User: What is the target?

Model: It is a nickel transport protein from Ferrimonas, or possibly one domain of it.

User: Where does the minibinder sit? These are the sequences.

Target: MITLKRFTVLASLALFSASALAHFPIMECWQSNDKVQCQAGWTDGGPAQNYPVTLYDYDDNQLAEQMTDAKSMVQFDKPDSDYYLLYDPSHETTIEVDGADVMLR

Starting binder, 75 residues: QPPPDPSVGPVSDIFRDVMVEVVDEMRAARARGASEEELAELRAYVEEQRQRALAEASPDEFQSINRYRRWAMRA

Modelled complex:
Amino acid sequence: MITLKRFTVLASLALFSASALAHFPIMECWQSNDKVQCQAGWTDGGPAQNYPVTLYDYDDNQLAEQMTDAKSMVQFDKPDSDYYLLYDPSHETTIEVDGADVMLR
Amino acid sequence: QPPPDPSVGPVSDIFRDVMVEVVDEMRAARARGASEEELAELRAYVEEQRQRALAEASPDEFQSINRYRRWAMRA
Repeated sequence: MITLKRFTVLASLALFSASALAHFPIMECWQSNDKVQCQAGWTDGGPAQNYPVTLYDYDDNQLAEQMTDAKSMVQFDKPDSDYYLLYDPSHETTIEVDGADVMLR
Repeated sequence: QPPPDPSVGPVSDIFRDVMVEVVDEMRAARARGASEEELAELRAYVEEQRQRALAEASPDEFQSINRYRRWAMRA
């Protein structure tokens, strides 16, 4: 009797742990031919539609800005220089993707 | 150009010290008119040190490590 009640409580705690997923912005980028493509999202799996993503050079000059589409995606012409991308949908947590980490697919 | 602000995130003391030293080397090389080949070797060293740091980094270090790369490449 008592051992069965203890197992029920442990199972409930495990379910609570699974529900504690963080809600932070995420973005991954890759190169396809002469383009840089990015997929934005949230850590809880939610879509990130109609958010700005900004492309910078290493002197912090804005080279381009695009809004994420219905698939939470954005695309840029790949610069010839070093670059990074900025994604700040909440204005609280900023995601940077450095061009050195953008790999060919 | 000053090094990245510590508020961006942590980096190891070893990585920070290596990056400060290579930036000083890049600036000295430019001041004496070093060839593009010598400067390219220093940039390759920067990338090697970034890869070493990323291999051992926790996620909260990634942005700061990449800001050090940006600072060094700009030098």

Model: It sits on an acidic surface. The target contributes Tyr58, Asp59, Asp60, Asp82 and Thr94 from loops, Tyr84, Ile95, Glu96 and Asp98 from strands, and Ala100 and Asp101 from a helix. The binder meets it mainly with its third helix, through Gln63, Asn66, Arg67, Arg69, Arg70, Met73 and Arg74, while Arg50 reaches over from the second. All structures and binding effects here are computed, not measured.

User: What happens when binder Arg70 goes to His?

Model: The mutant comes out far behind the starting design in the prediction. Arg70 lies against target Tyr58 and Tyr84 and forms a salt bridge with Glu96. With histidine, the binder cannot be placed reliably. Being shorter and mostly neutral, histidine probably cannot replace that charge pairing.

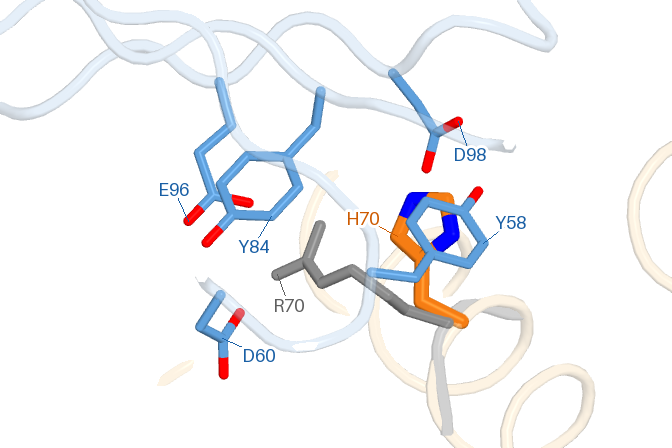
Arg70 to His, overlaid on the earlier pose near target Tyr58, Tyr84 and Glu96, with the old side chain gray, the new one orange and target residues blue. Only one of the repeated predictions is pictured each time, with dashes for its possible hydrogen bonds; the discussion ignores those that don't recur across predictions.

User: And Arg70 to Met?

Model: It is a much poorer predicted binder, again with an uncertain placement. Methionine resembles the long, flexible stem of arginine but has no charge to offer target Glu96, which suggests that covering the tyrosines is not enough.

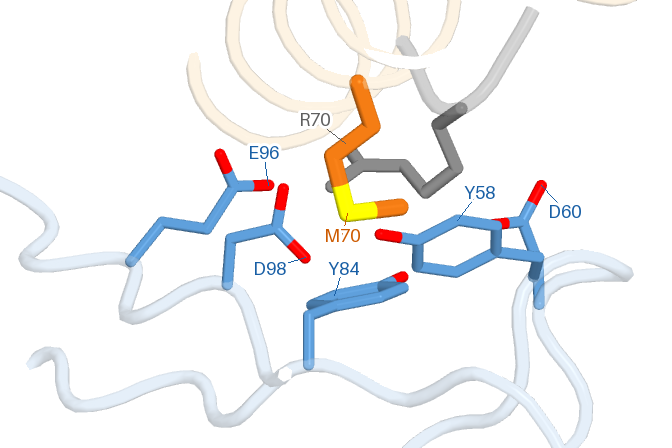
Arg70 to Met, near target Tyr58, Tyr84, Glu96 and Asp98.

User: What about Met73 to Phe?

Model: This mutant outperforms the starting design in silico and becomes the best design so far. Met73, in the third helix, rests against target Tyr58. Phenylalanine keeps that contact and also reaches target Asp82, so its broad, rigid ring probably covers this patch more fully. Phe73 is carried forward.

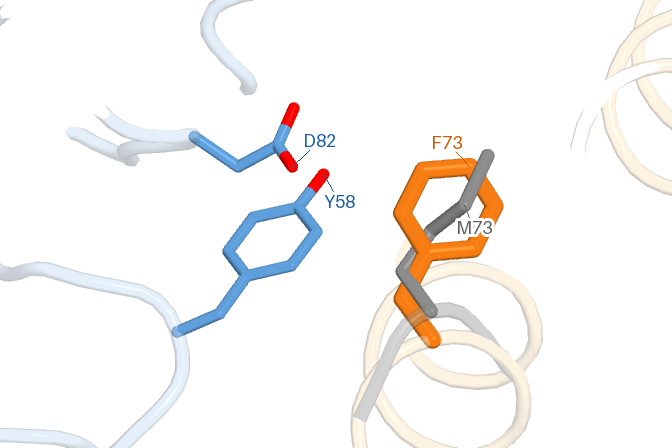
Met73 to Phe, beside target Tyr58 and Asp82.

User: How does Arg50 to Tyr fare?

Model: It falls far behind the best design so far in the prediction. Arg50 forms a salt bridge from the second helix to target Asp101. Tyrosine can donate a hydrogen bond but has no positive charge, and no dependable pose emerges. The salt bridge may anchor this edge of the interface.

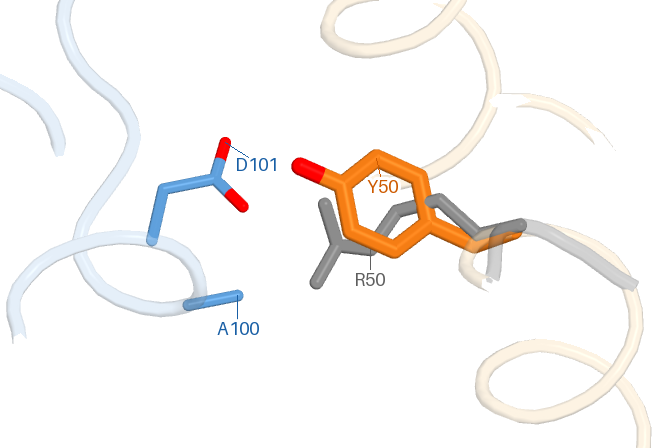
Arg50 to Tyr, overlaid on the earlier pose near target Ala100 and Asp101.

User: What does Gln63 to Arg do?

Model: The mutant underperforms badly in silico. Gln63 hydrogen-bonds to the backbone of target Thr94 and Glu96 and nestles against Glu96. With arginine, the binder's position becomes uncertain. An amide both donates and accepts hydrogen bonds, whereas arginine only donates and may be too long here, even with an acid nearby.

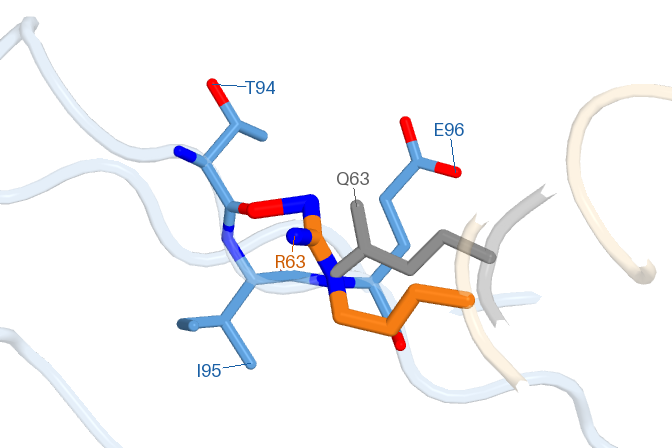
Gln63 to Arg, near target Thr94, Ile95 and Glu96.

User: And Arg70 to Leu?

Model: That gives a far poorer predicted binder. Leucine still touches target Tyr58, Tyr84, Glu96 and Asp98, but cannot form the salt bridges that arginine makes to those acids in this comparison.

The pose also shifts. Binder Pro2 and Pro3 meet target Asp60 and Leu86, and binder Arg67 bonds to the backbone of target Thr94. Meanwhile, binder Arg50 loses target Asp101, and binder Gln63 loses target Glu96. The new contacts apparently do not make up for the losses.

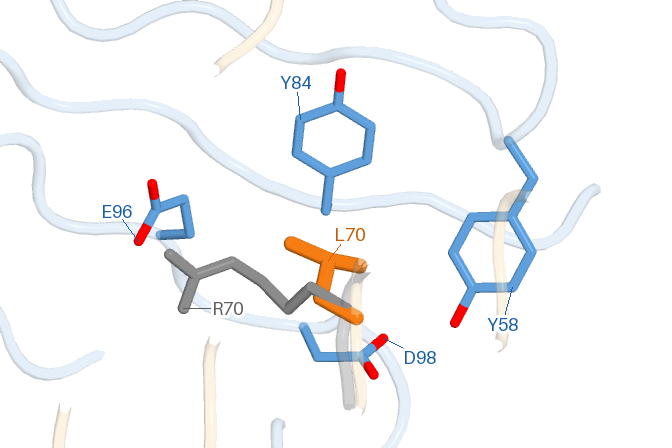
Arg70 to Leu, with the old binder overlaid on the new pose, near target Tyr58, Tyr84, Glu96 and Asp98.

User: What about Gln1 to Glu?

Model: The prediction puts it about level with the best design so far. Gln1, in the loop at the binder's tip, only grazes target Asp60, and glutamate makes no lasting contact. The position seems too peripheral to matter much, and Gln1 stays.

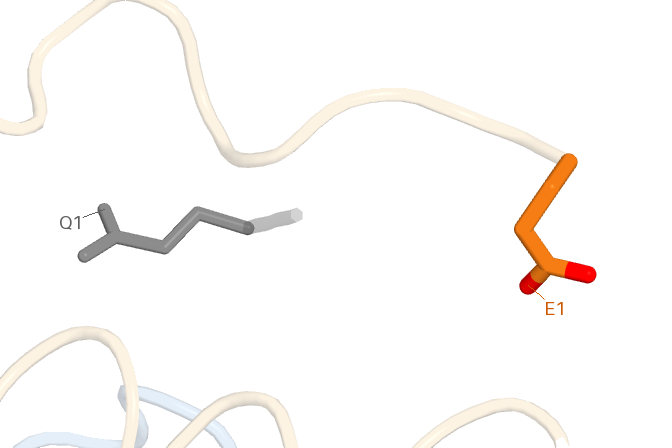
Gln1 to Glu, with the old binder overlaid on the new pose and no target residue near enough to draw.

User: How about Gln63 to Asn?

Model: It comes out ahead in the prediction and is now the best design so far. Asparagine keeps the backbone hydrogen bonds to target Thr94 and Glu96, still rests against Glu96, and adds a bond to the Thr94 side chain. The same amide on a shorter stem seems to fit more neatly.

Elsewhere, binder Arg69 and Arg74 settle against target Tyr58, while binder Asn66 loses its hydrogen bond to target Asp101 and Arg69 leaves target Ala100. Asn63 is carried forward with Phe73.

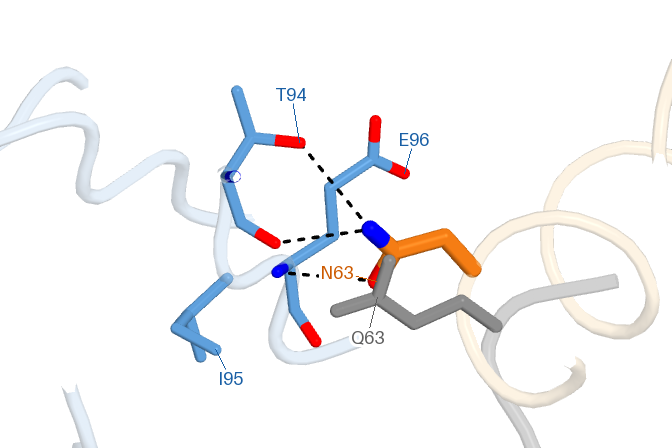
Gln63 to Asn, beside target Thr94, Ile95 and Glu96.

User: What happens with Arg50 to Met?

Model: This is a much poorer predicted binder. The salt bridge to target Asp101 disappears, and methionine finds no stable partner. Binder Arg69 regains target Ala100, but both it and binder Phe73 lose target Asp82, and binder Asn63 loses the target's Thr94 side chain. Together with the tyrosine mutant, this suggests that the charge at position 50 steadies the wider interface.

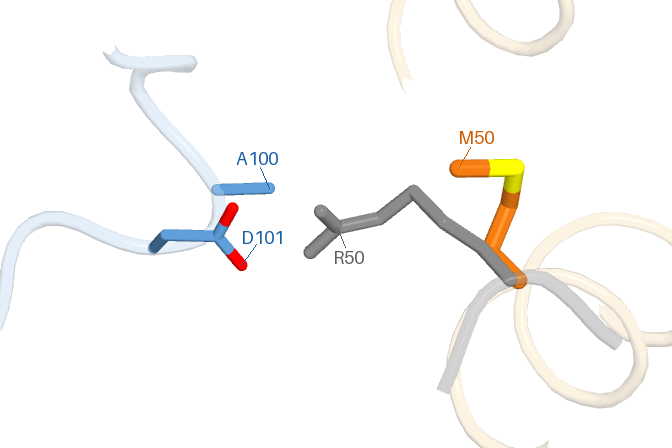
Arg50 to Met, near target Ala100 and Asp101.

User: And Arg74 to Lys?

Model: The two perform about equally in silico, so Arg74 stays. Near the end of the third helix, arginine leans on target Tyr58, hydrogen-bonds to its backbone and forms a salt bridge with target Asp60. Lysine keeps only the salt bridge, so a positive charge may be all this position needs.

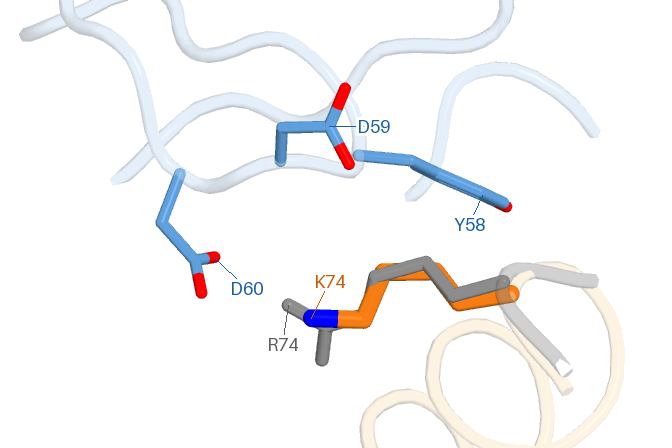
Arg74 to Lys, near target Tyr58, Asp59 and Asp60.

User: What does Glu47 to Ser do?

Model: It lands far behind in the prediction. Glu47, in the second helix, only brushes target Ala100, yet with serine the binder has no reliable placement. The contacts do not explain this. Serine favors helices less than glutamate does, so an effect on the binder's own structure is one possibility.

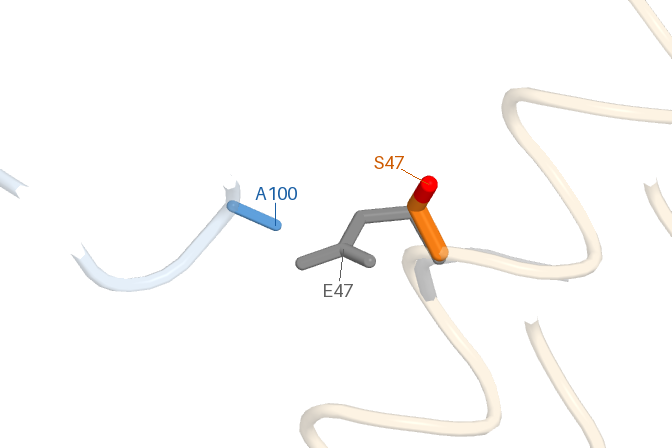
Glu47 to Ser, overlaid on the earlier pose near target Ala100.

User: How does Arg69 to Asn compare?

Model: The mutant underperforms the best design so far in silico. Arg69 lies against target Tyr58, hydrogen-bonds to it, and forms salt bridges with target Asp82 and Asp98. Asparagine retains only the hydrogen bond. Binder Asn63 also loses the target's Thr94 side chain, binder Phe73 loses target Asp82, and binder Arg74 no longer leans on Tyr58. A short, neutral side chain seems to do only part of the job.

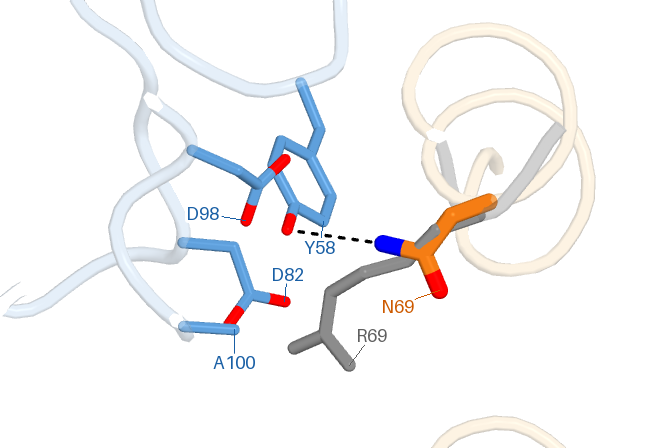
Arg69 to Asn, near target Tyr58, Asp82, Asp98 and Ala100.

User: What about Asn63 to His?

Model: Histidine makes a far poorer predicted binder. It keeps the backbone hydrogen bonds to target Thr94 and Glu96 and touches Ile95 as well as Glu96, but drops the bond to the Thr94 side chain. Binder Arg74 also stops leaning on target Tyr58. Glutamine lacks that Thr94 bond too, so its loss may not be the whole story; the ring may sit awkwardly where an amide fits.

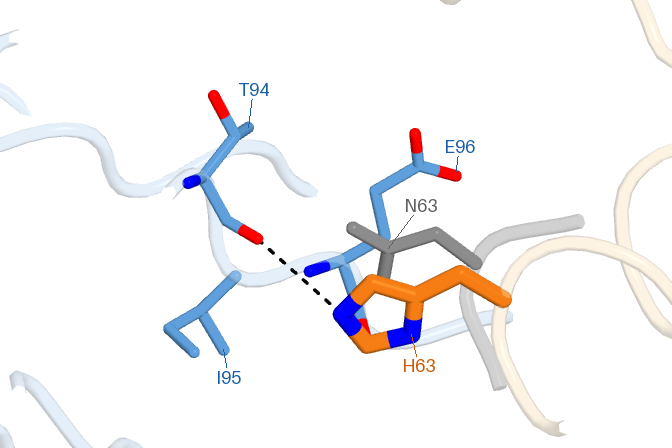
Asn63 to His, beside target Thr94, Ile95 and Glu96.

User: And Arg70 to Trp?

Model: In silico it underperforms by a wide margin, and the binder's placement is unresolved. Tryptophan could in principle stack with target Tyr58 and Tyr84, as arginine's flat tip can, but it is bulky and cannot form the salt bridge to target Glu96.

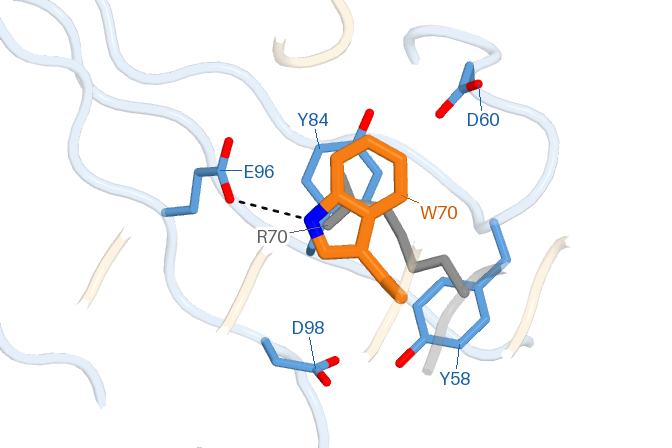
Arg70 to Trp, near target Tyr58, Tyr84, Glu96 and Asp98.

User: What happens with Phe73 to Leu?

Model: The prediction places it far behind. Leucine still meets target Tyr58 but no longer reaches Asp82, and binder Arg69 loses its salt bridge to that same aspartate. Methionine also misses Asp82, so the ring's size and shape probably matter beyond simple hydrophobicity.

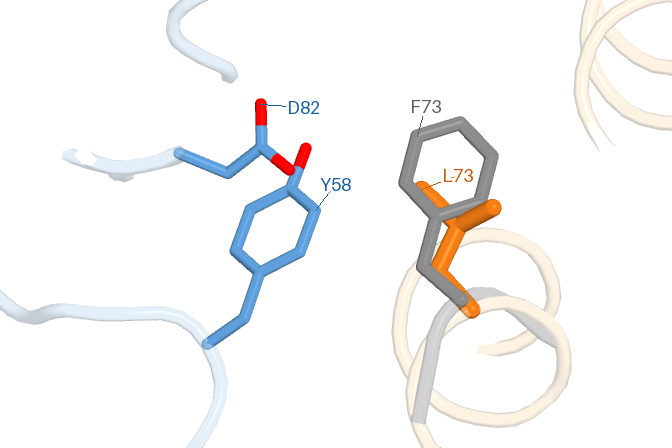
Phe73 to Leu, beside target Tyr58 and Asp82.

User: What about Arg70 to Met, now with Asn63 and Phe73 present?

Model: It is again a much poorer predicted binder. Arginine's contacts with target Tyr58, Tyr84 and Glu96 give way to an uncertain pose. The gains elsewhere apparently cannot offset a neutral residue here.

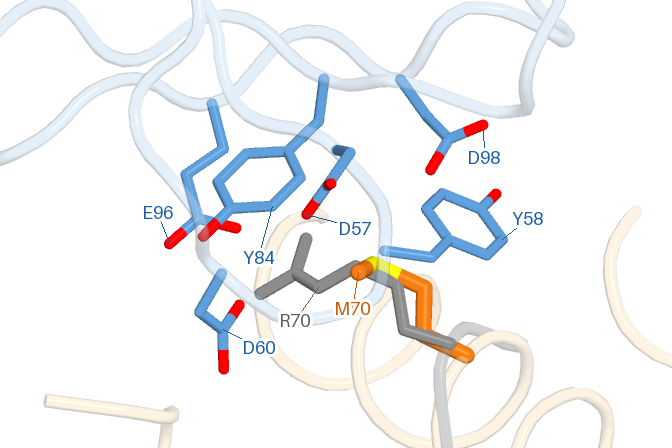
Arg70 to Met, overlaid on the earlier pose near target Tyr58, Tyr84, Glu96 and Asp98.

User: How does Arg69 to Ala fare?

Model: It comes out far behind in the prediction. Alanine keeps none of arginine's contacts with target Tyr58, Asp82 and Asp98. Binder Arg70 picks up a salt bridge to Asp98, but binder Asn66, Phe73 and Arg74 stop resting against target Asp98, Asp82 and Tyr58, respectively. Asparagine's milder setback may reflect the hydrogen bond it keeps to Tyr58.

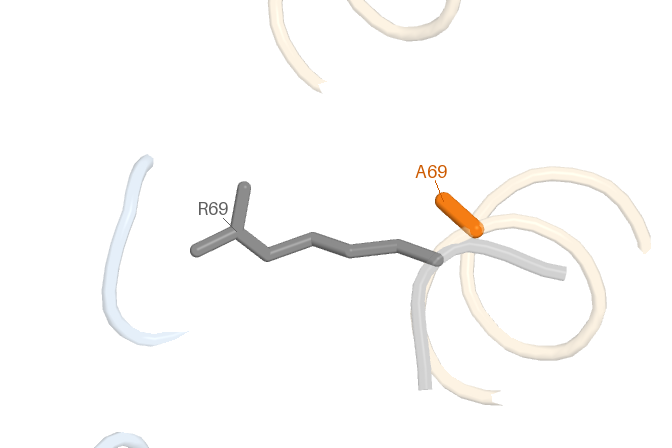
Arg69 to Ala, with the old binder overlaid on the new pose and no target residue near enough to draw.

User: And Gln51 to Leu?

Model: The mutant is about as good a predicted binder as the best design so far. Gln51, in the second helix, only skims target Asp101, and leucine makes no persistent contact. Little seems to depend on that touch, and Gln51 stays.

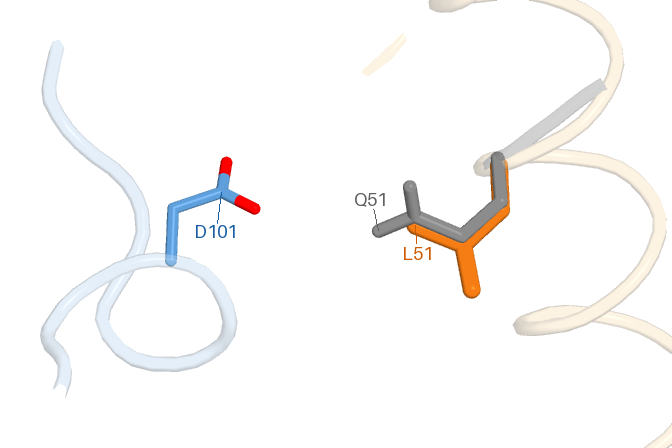
Gln51 to Leu, near target Asp101.

User: Which design is best overall?

Model: The one combining Met73 to Phe and Gln63 to Asn. It is a far better predicted binder than the start, and its interface is modelled with confidence.

Final binder: QPPPDPSVGPVSDIFRDVMVEVVDEMRAARARGASEEELAELRAYVEEQRQRALAEASPDEFNSINRYRRWAFRA

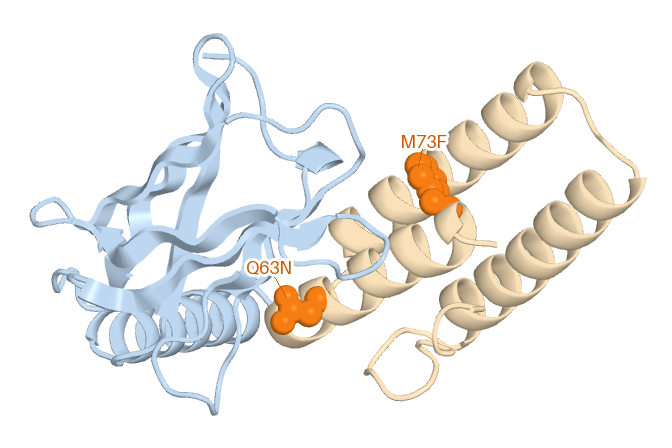
The whole final complex, with the target pale blue, the binder pale orange and the changed side chains, Asn63 and Phe73, as orange spheres.

User: What does this target want from a binder?

Model: The predictions favor long, positive side chains facing its acids. Binder Arg70 pairs with target Glu96 while lying against Tyr58 and Tyr84. Binder Arg69 links target Asp82, Asp98 and Tyr58, and binder Arg50 holds target Asp101. At position 74, either arginine or lysine serves target Asp60. Binder Arg67 and Asn66 also meet target Glu96 and Asp98, respectively, though neither is tested by an edit.

Beyond charge, the predictions favor a short amide at binder position 63, bonding to target Thr94 and Glu96, and an aromatic ring at 73, spanning target Tyr58 and Asp82. Binder positions 1 and 51 tolerate the edits tried.

They disfavor neutral replacements at binder positions 50, 69 and 70, arginine or histidine at 63, leucine at 73, and serine at 47, even though that position hardly meets the target.